A tryptophan sat on one of the strands of this binding site, among other aromatic, polar and positively charged side chains. The target was an MmcQ/YjbR family DNA-binding protein from Algimonas, possibly a single domain of it, and the binder was a 74-residue minibinder. All structures and binding effects described here came from computation rather than measurement.

Target sequence: MSVNTTTSDAHVHTVAIALTSAFMTEQWMGSHVYKVGDAERFKMFAILSPGQSKLTLKTASPDIADLLIQAGVAERNAHLPRGGWVALKLDLLSPDDVSERLTASHALVAATLPKVIQKKFGLD

Starting binder sequence: QLKISKKVLKKAKKLHKKFLRKLDDDDDDDDDDDDVDEGDDSEDDQIVIKFMKQFKNDKDGIDYAWSEFKDMAQ

Here is the predicted structure of the unmutated complex.
């Protein structure tokens, strides 16, 4: 493997939409917003800015977010300044690392959906 | 290209505060800010309002949507 620290936008998309009850909407600014739940009741768990090598997602705590930022592989997203959200630098992270972070963000966000929705889609 | 008027930005700001308040307390007694305006705004205005409403159940999504509109208005 000649390059193991770079993750493509396509890899992010493929992994994110394969997660349970996940879907994507494209916004006017070109951002791809990945959501968990259904069209009537959902929460976002990741935001991809195509061509910018940045993926915003939720981490388990502000401490984990701080560690990623101190390591230089993430930065704060000014639109989501609290709650353990970070913007991962895709050009500094391997596809396996990004897949793990997407999976964790999806699980964290899914746990905040109403319990009836979690049971309906097997998100518990 | 999407154009953001000051009127639409003000409406988006009001929706942002309204949706956050609803999610924080489950209390909704603010009925006067629903002076409906169907068909009297531009098509772009209605699209922006619909965009804000799609995140109404997601506190982080509401913040994200508002920040997107602030950036577009620069």
């Amino acid at each position: 493997m000649s390059v193991n620290t770079t993750t493509s936008d396509a890899h992010v998309h493929t992994v994110a939409i394969a997660l349970t009850s996940a879907f994507m909407t494209e916004q006017w600014m070109g951002s791809h917003v990945y959501k968990v739940g259904d069209a009537e009741r959902f929460k976002m768990f990741a935001i991809l800015s195509p061509g910018q090598s940045k993926l915003t997602l939720k981490t388990a705590s502000p401490d984990i977010a701080d560690l990623l930022i101190q390591a230089g592989v993430a930065e704060r997203n000014a639109h989501l300044p609290r709650g353990g959200w970070v913007a991962l630098k895709l050009d500094l992270l391997s596809p396996d690392d990004v897949s793990e972070r997407l999976t964790a963000s999806h699980a964290l966000v899914a746990a905040t959906l109403p319990k009836v929705i979690q049971k309906k889609f097997g998100l518990d | 290209q999407l154009k953001i008027s000051k009127k639409v930005l003000k409406k988006a700001k009001k929706l942002h505060k309204k949706f956050l308040r609803k999610l924080d307390d489950d209390d909704d007694d603010d009925d006067d800010d629903d002076d409906v305006d169907e068909g009297d705004d531009s098509e772009d205005d209605q699209i922006v309002i619909k965009f804000m409403k799609q995140f109404k159940n997601d506190k982080d999504g509401i913040d994200y949507a508002w920040s997107e509109f602030k950036d577009m208005a620069q």

Each round altered the baseline, meaning the best design up to that point. The starting binder was the first baseline, and it could not be placed on the target with confidence.

Round 1 made the changes F51Y+D60A+Y64E+F69A, and as a result predicted affinity was lost. Position 51 lay in the binder's second helix and the others in its third, which gave up two aromatic rings and had an acidic group shifted along it. Neither design had a reliable pose, so no contact could explain the loss. The changes were dropped.

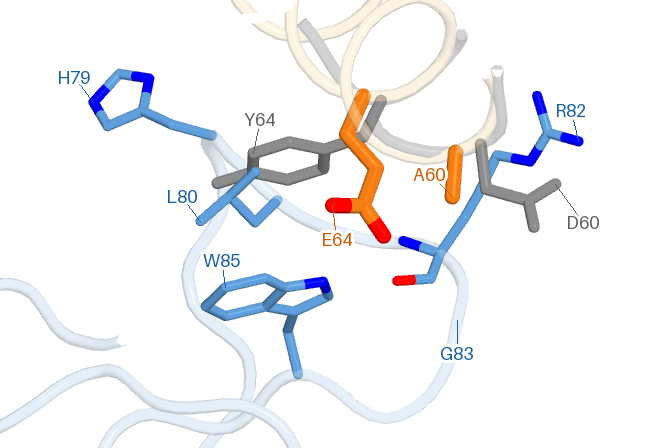
Y64E and D60A near target H79, L80, R82 and W85, with the old binder laid onto the new pose, old side chains in gray, new ones in orange and target residues in blue. The close-ups each come from a single predicted structure, whose polar contacts are dashed; the discussion ignores those that don't recur across predictions.

In round 2 the binder underwent F55L, and its complex was predicted to form less readily. Leucine kept this second-helix position hydrophobic but removed its flat ring. The binding mode remained uncertain, leaving the cause unknown, and F55 stayed.

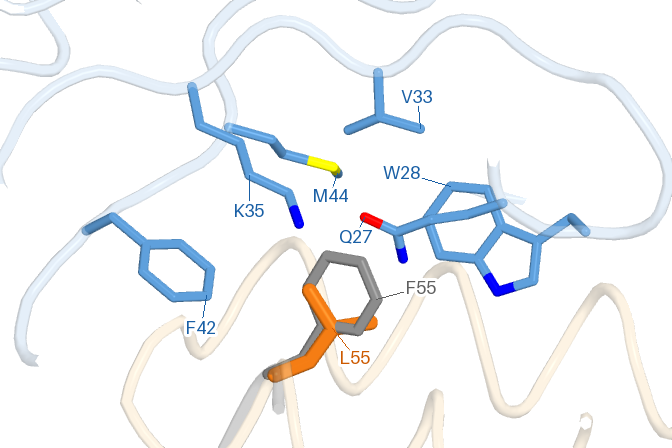
F55L near target Q27, W28, K35 and F42.

Predicted affinity after N57G+D58T+D71S, in round 3, was reduced. Two changes fell in the loop between the binder's second and third helices, and D71S in the third helix itself. Together they removed two negative charges and probably loosened the loop. With no trustworthy pose to interpret, none could be singled out, and all were discarded.

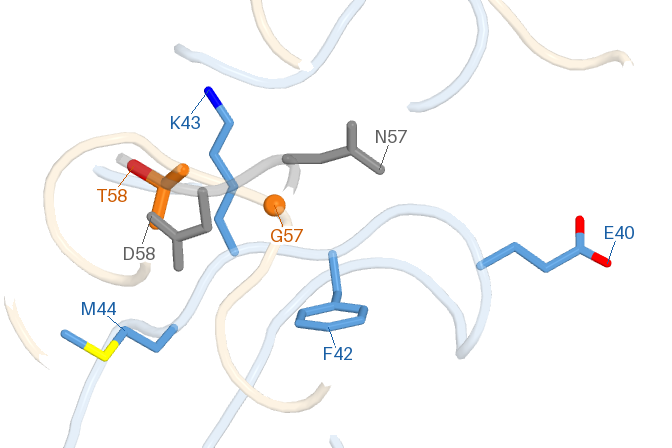
D58T and N57G near target E40, F42, K43 and M44.

In round 4, I47L+N57A+G61M weakened predicted binding. The set exchanged one branched side chain for another in the binder's second helix, trimmed the loop asparagine and added bulk to the third helix. Again no dependable interface emerged to account for the result, and the starting design remained the baseline.

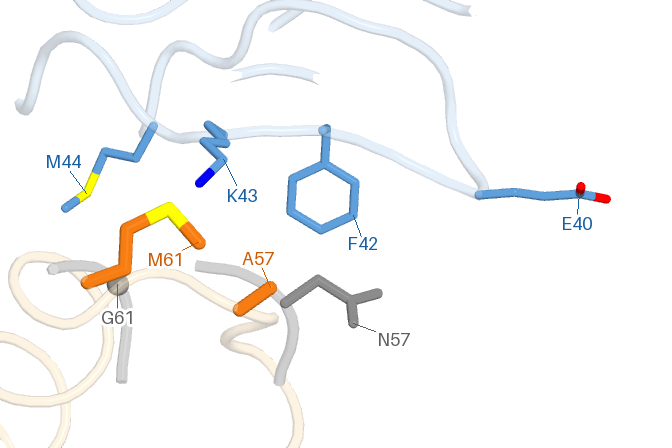
G61M and N57A near target E40, F42, K43 and M44.

Round 5 introduced D41L+F55Y+Y64F+E68M, which was expected to strengthen the complex. A credible pose now appeared. On the binder's third helix, F64 nestled against target W28, M44, I47, H79 and L80, while M68 rested on W28 and H79. Shedding a hydroxyl and a charge plausibly suited this largely nonpolar patch.

On the second helix, Y55 lay against target Q27, K35 and F42 and formed a hydrogen bond with Q27, something a phenylalanine side chain could not offer. Binder L41, in a loop, made no lasting contact. The credit could not be divided among the changes, and all four entered the new baseline.

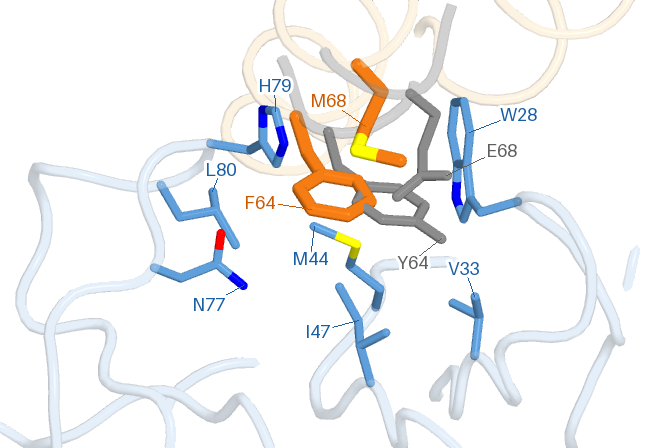
Y64F and E68M near target W28, M44, I47, H79 and L80.

As a result of M68G in round 6, predicted affinity fell. The methionine had covered target W28 and H79, whereas glycine only grazed M29 and H79. Binder D71 gained a hydrogen bond to H79, but this did not make up the difference. The lost packing was a likely cause, perhaps along with glycine's tendency to destabilize helices. M68 was retained.

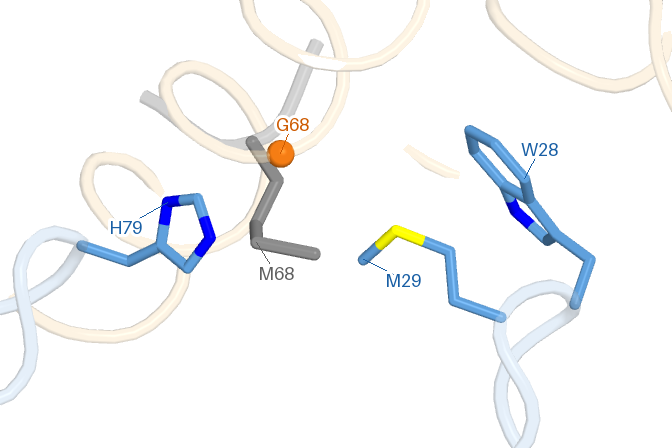
M68G beside target W28, M29 and H79.

With Q54I+Y55V+D60V+M72W in round 7, the complex was predicted to form far less readily, and the pose became unreliable. Binder Q54 had hydrogen-bonded to target Q27 and K35, and Y55 to Q27. Binder D60 had formed a salt bridge with target K58 and a hydrogen bond with W85, while M72 had merely brushed M29. Replacing three polar partners with hydrophobic side chains probably cost too much at once. The set was rejected.

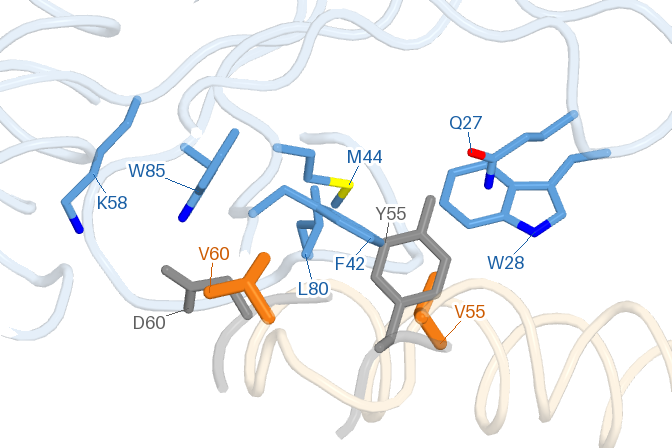
Y55V and D60V near target Q27, F42, K58 and W85.

Computed affinity after D31E, in round 8, was essentially unchanged. The change lengthened a side chain in the binder's long acidic loop while preserving its charge. Neither residue held any steady contact with the target, which fitted the flat result, and D31 stayed.

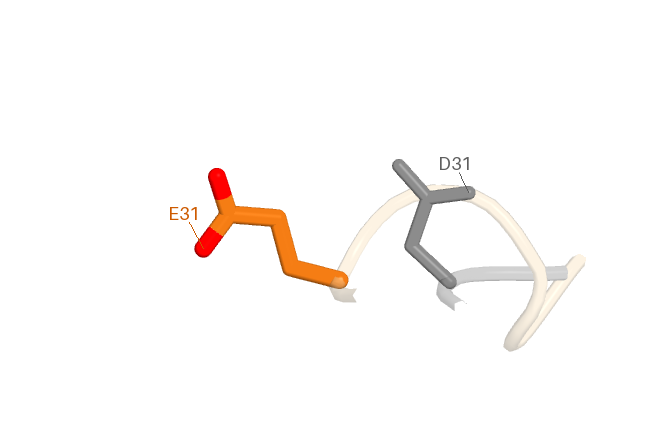
D31E, with no target residue close enough to be drawn.

In round 9, F64L+A65P+M68L greatly weakened predicted binding. All three original residues had touched target W28 from the binder's third helix, and the variant had no convincing pose. Leucine offered less surface than F64 and less flexibility than M68, while proline, lacking a backbone NH, could have distorted the helix. Any of these might have contributed, and none was kept.

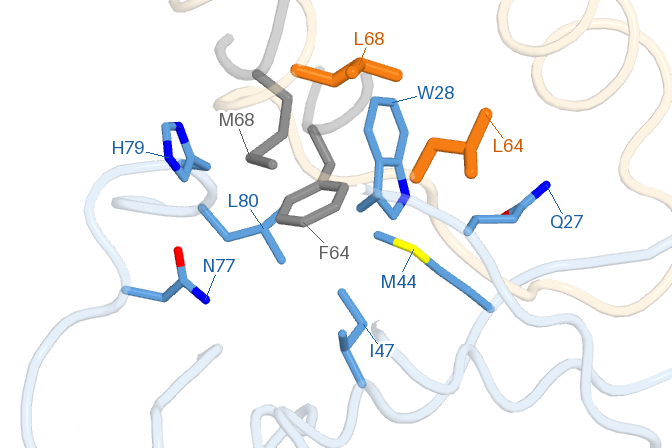
F64L and M68L near target W28, M44, H79 and L80, with the variant laid onto the earlier design's pose.

Round 10 tried S42N, which was expected to leave the complex about as it was. One small polar residue replaced another in a binder loop, and neither engaged the target consistently. The baseline kept its serine.

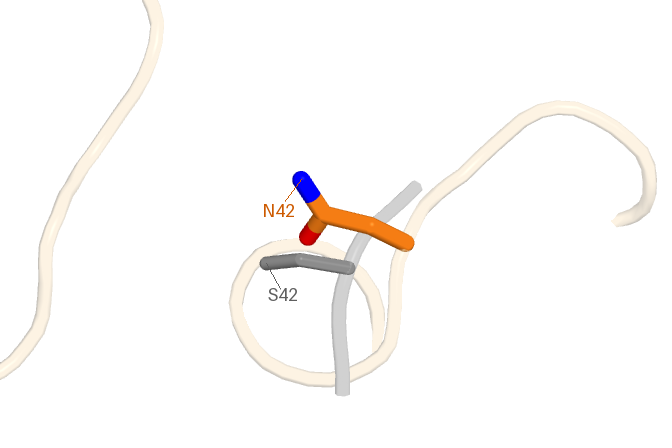
S42N, with no target residue near enough to appear.

Round 11 brought F51L+Y55L+F64Y+F69R, and much of the predicted affinity was lost, along with any dependable pose. Binder F51 and F69 had both leaned on target W28, and Y55 had bonded to Q27. The set removed all three rings and returned a hydroxyl to position 64, in the nonpolar patch. Dismantling the aromatic cluster was a reasonable explanation, though the individual costs were unknown. The baseline stood.

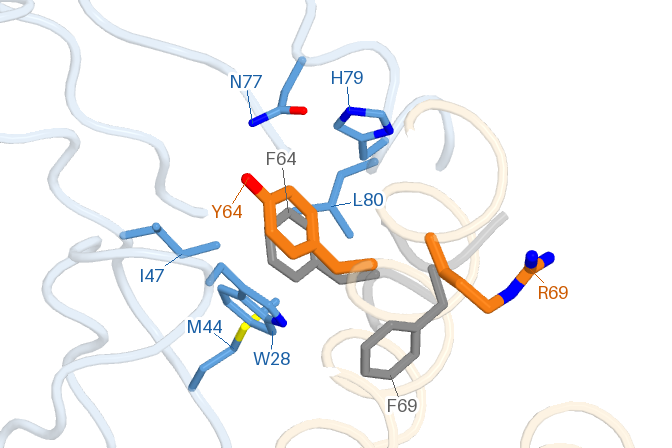
F64Y and F69R near target W28, M44, I47, H79 and L80.

When the binder underwent D60I in round 12, its complex was predicted to form less readily. The aspartate, early in the third helix, had paired with target K58 and both hydrogen-bonded to and rested against W85. Isoleucine could supply neither polar interaction, and the binder could no longer be placed reliably. This single change suggested that the carboxylate helped anchor the pose, and D60 was retained.

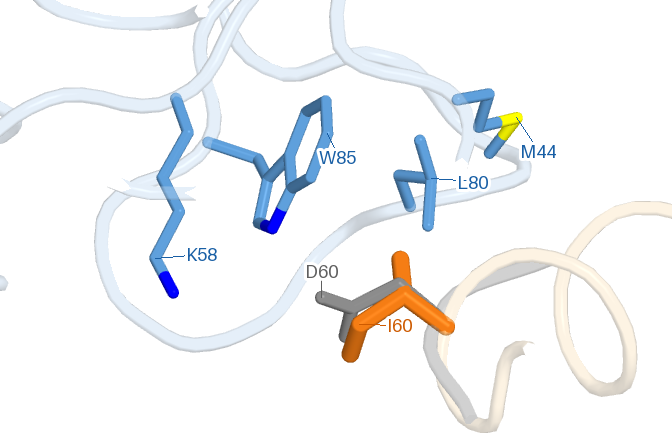
D60I beside target M44, K58, L80 and W85.

Predicted affinity after K22R+D28P+Q54E, in round 13, was improved. At position 54 of the binder's second helix, glutamate preserved the hydrogen bond to target Q27 and the packing on F42, while turning a hydrogen bond with K35 into a salt bridge. Binder R22, in the first helix, and P28, in a loop, made no stable target contact, just like their predecessors. The new charge pair was the most visible explanation, but it was not tested alone. All three changes joined the baseline.

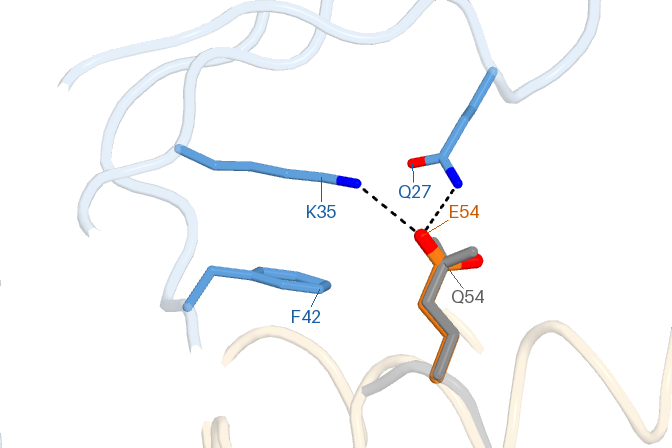
Q54E beside target Q27, K35 and F42.

In round 14, D58N+D60P+F64W sharply weakened predicted binding and left the pose uncertain. Binder D58 had lain against target K43 and hydrogen-bonded to the backbone of M44. The set neutralized that residue, removed the D60 salt bridge to target K58, and put a larger ring where F64 had fitted. Lost charge and crowding were both plausible causes, and the changes were discarded.

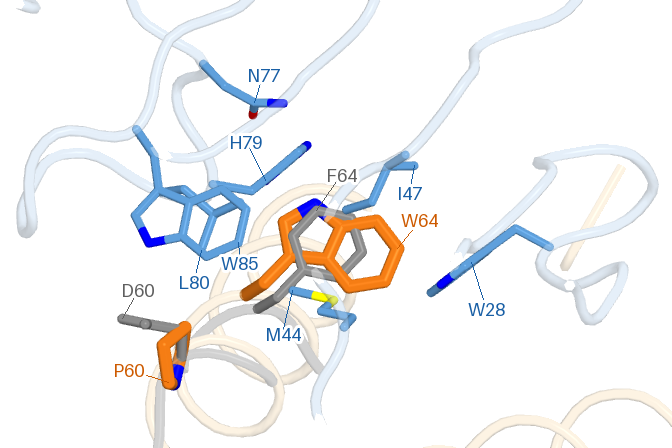
F64W and D60P near target W28, M44, H79, L80 and W85.

Round 15 tested N57M, which was expected to weaken the complex. The loop asparagine had touched target R41, and methionine kept that contact while reaching on to P114 and I117. Binder K56 also gained a hydrogen bond to the backbone of target E40. However, binder E54 lost its salt bridge to K35, so the added contacts may have come at the price of a more valuable one. N57 stayed.

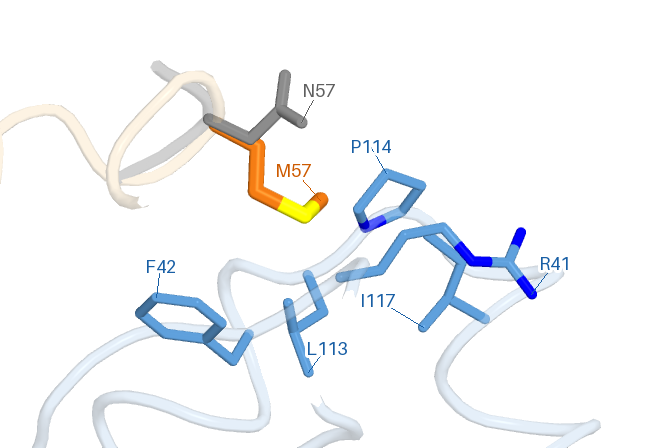
N57M near target R41, F42, P114 and I117.

As a result of D60K in round 16, predicted affinity dropped steeply, and no reliable pose remained. Where aspartate had engaged target K58 and W85, lysine brought a positive charge to an already positive partner. Isoleucine had only removed the attraction, so added repulsion could explain the larger loss here. The baseline kept D60.

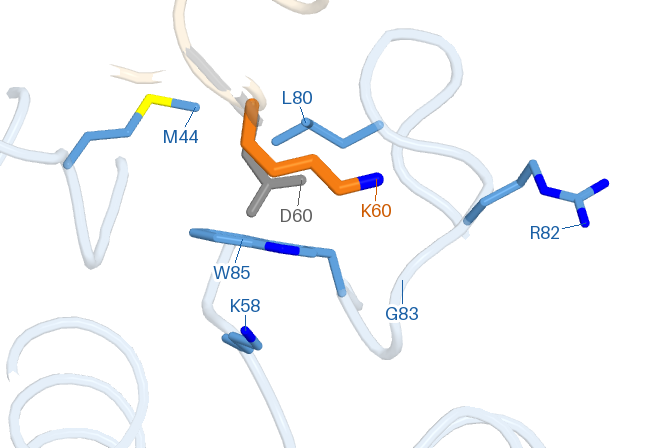
D60K near target K58, L80, R82 and W85.

With D58E+F64L+A65G+M68L in round 17, the complex was predicted to form much less readily. The set lengthened the binder aspartate that had reached the backbone of target M44 and altered three residues that had faced W28. The pose became doubtful, as in round 9, but this time without a proline. That cast suspicion on the shared leucines, although both variants had also lost A65. The set was rejected.

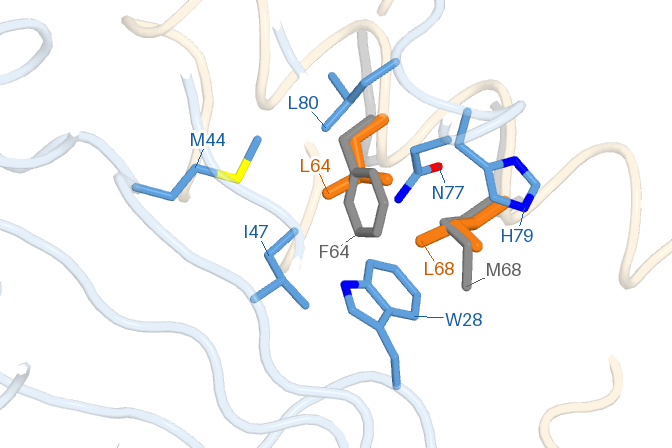
F64L and M68L near target W28, M44, I47, H79 and L80.

Predicted affinity after Y55Q, in round 18, was reduced. In this baseline the tyrosine had hydrogen-bonded to target Q27 and lain against Q27, W28, K35 and F42. Glutamine maintained no target contact, and binder A65 also lost touch with W28. Hydrogen-bonding ability alone seemed insufficient without the ring's reach and surface, so Y55 was retained.

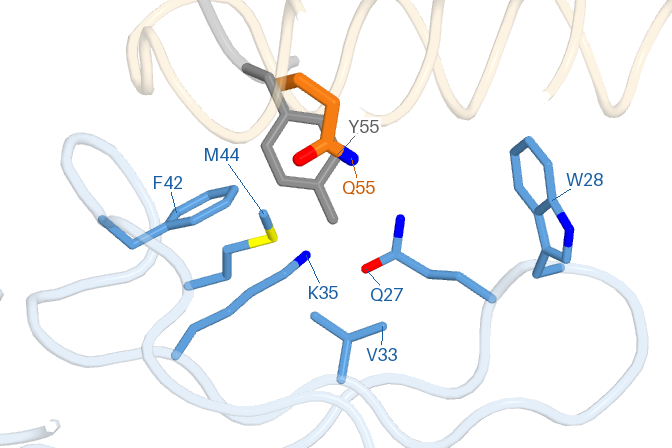
Y55Q near target Q27, W28, K35 and F42.

In round 19, F51Y greatly improved predicted binding. Both the old and new rings, on the binder's second helix, rested on target Q27 and W28. No new hydrogen bond appeared, and binder Y55 lost its contact with W28, so the contacts did not explain the gain. The same change had been part of the unsuccessful set in round 1, a reminder that companion changes and background can conceal a useful substitution. It was kept.

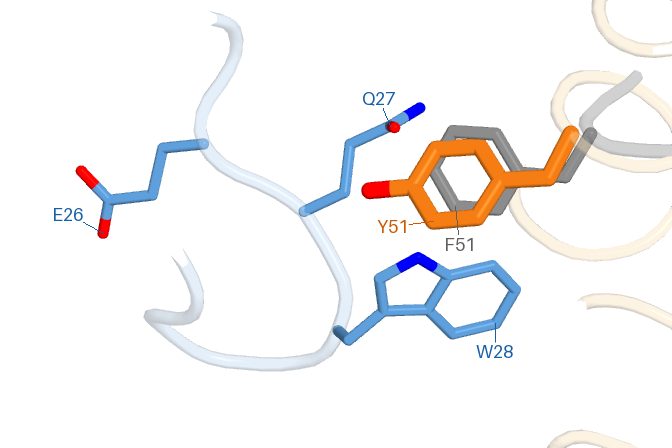
F51Y beside target E26, Q27 and W28.

That design was the best overall, with a confidently modelled interface and much better predicted binding than the start. It carried K22R+D28P+D41L+F51Y+Q54E+F55Y+Y64F+E68M.

Final binder sequence: QLKISKKVLKKAKKLHKKFLRRLDDDDPDDDDDDDVDEGDLSEDDQIVIKYMKEYKNDKDGIDFAWSMFKDMAQ

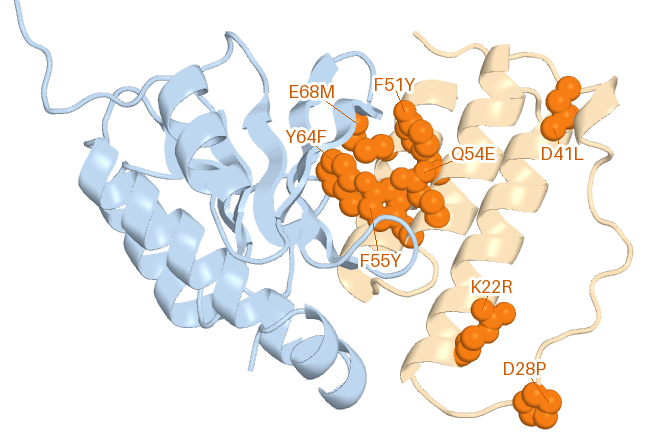
The whole final complex, with the target in pale blue, the binder in pale orange and side chains that differ from the start as orange spheres.

The predictions favored a binder that surrounded target W28 with aromatic and hydrophobic side chains: Y51, F64, A65, M68 and F69. Single changes supported tyrosine over phenylalanine at 51 and methionine over glycine at 68. F64 reached across to target M44, I47, H79 and L80, and every set that replaced it fared much worse, though it was never changed alone.

Around that core, the predictions favored tyrosine at binder position 55, facing target Q27, and acidic residues opposite the target's positive charges. D60, paired with K58 and W85, had the clearest support. Binder E54 met K35, D58 met K43 and the M44 backbone, and the untested D63 met R82. Binder S67 and D71 added contacts with target H79.

The changes to avoid, by these predictions, were a hydrophobic or positive residue at 60, loss of the ring at 55, glycine at 68, methionine at 57 and wholesale replacement of the residues around target W28. Conservative changes at loop positions 31 and 42, away from the interface, offered no predicted benefit.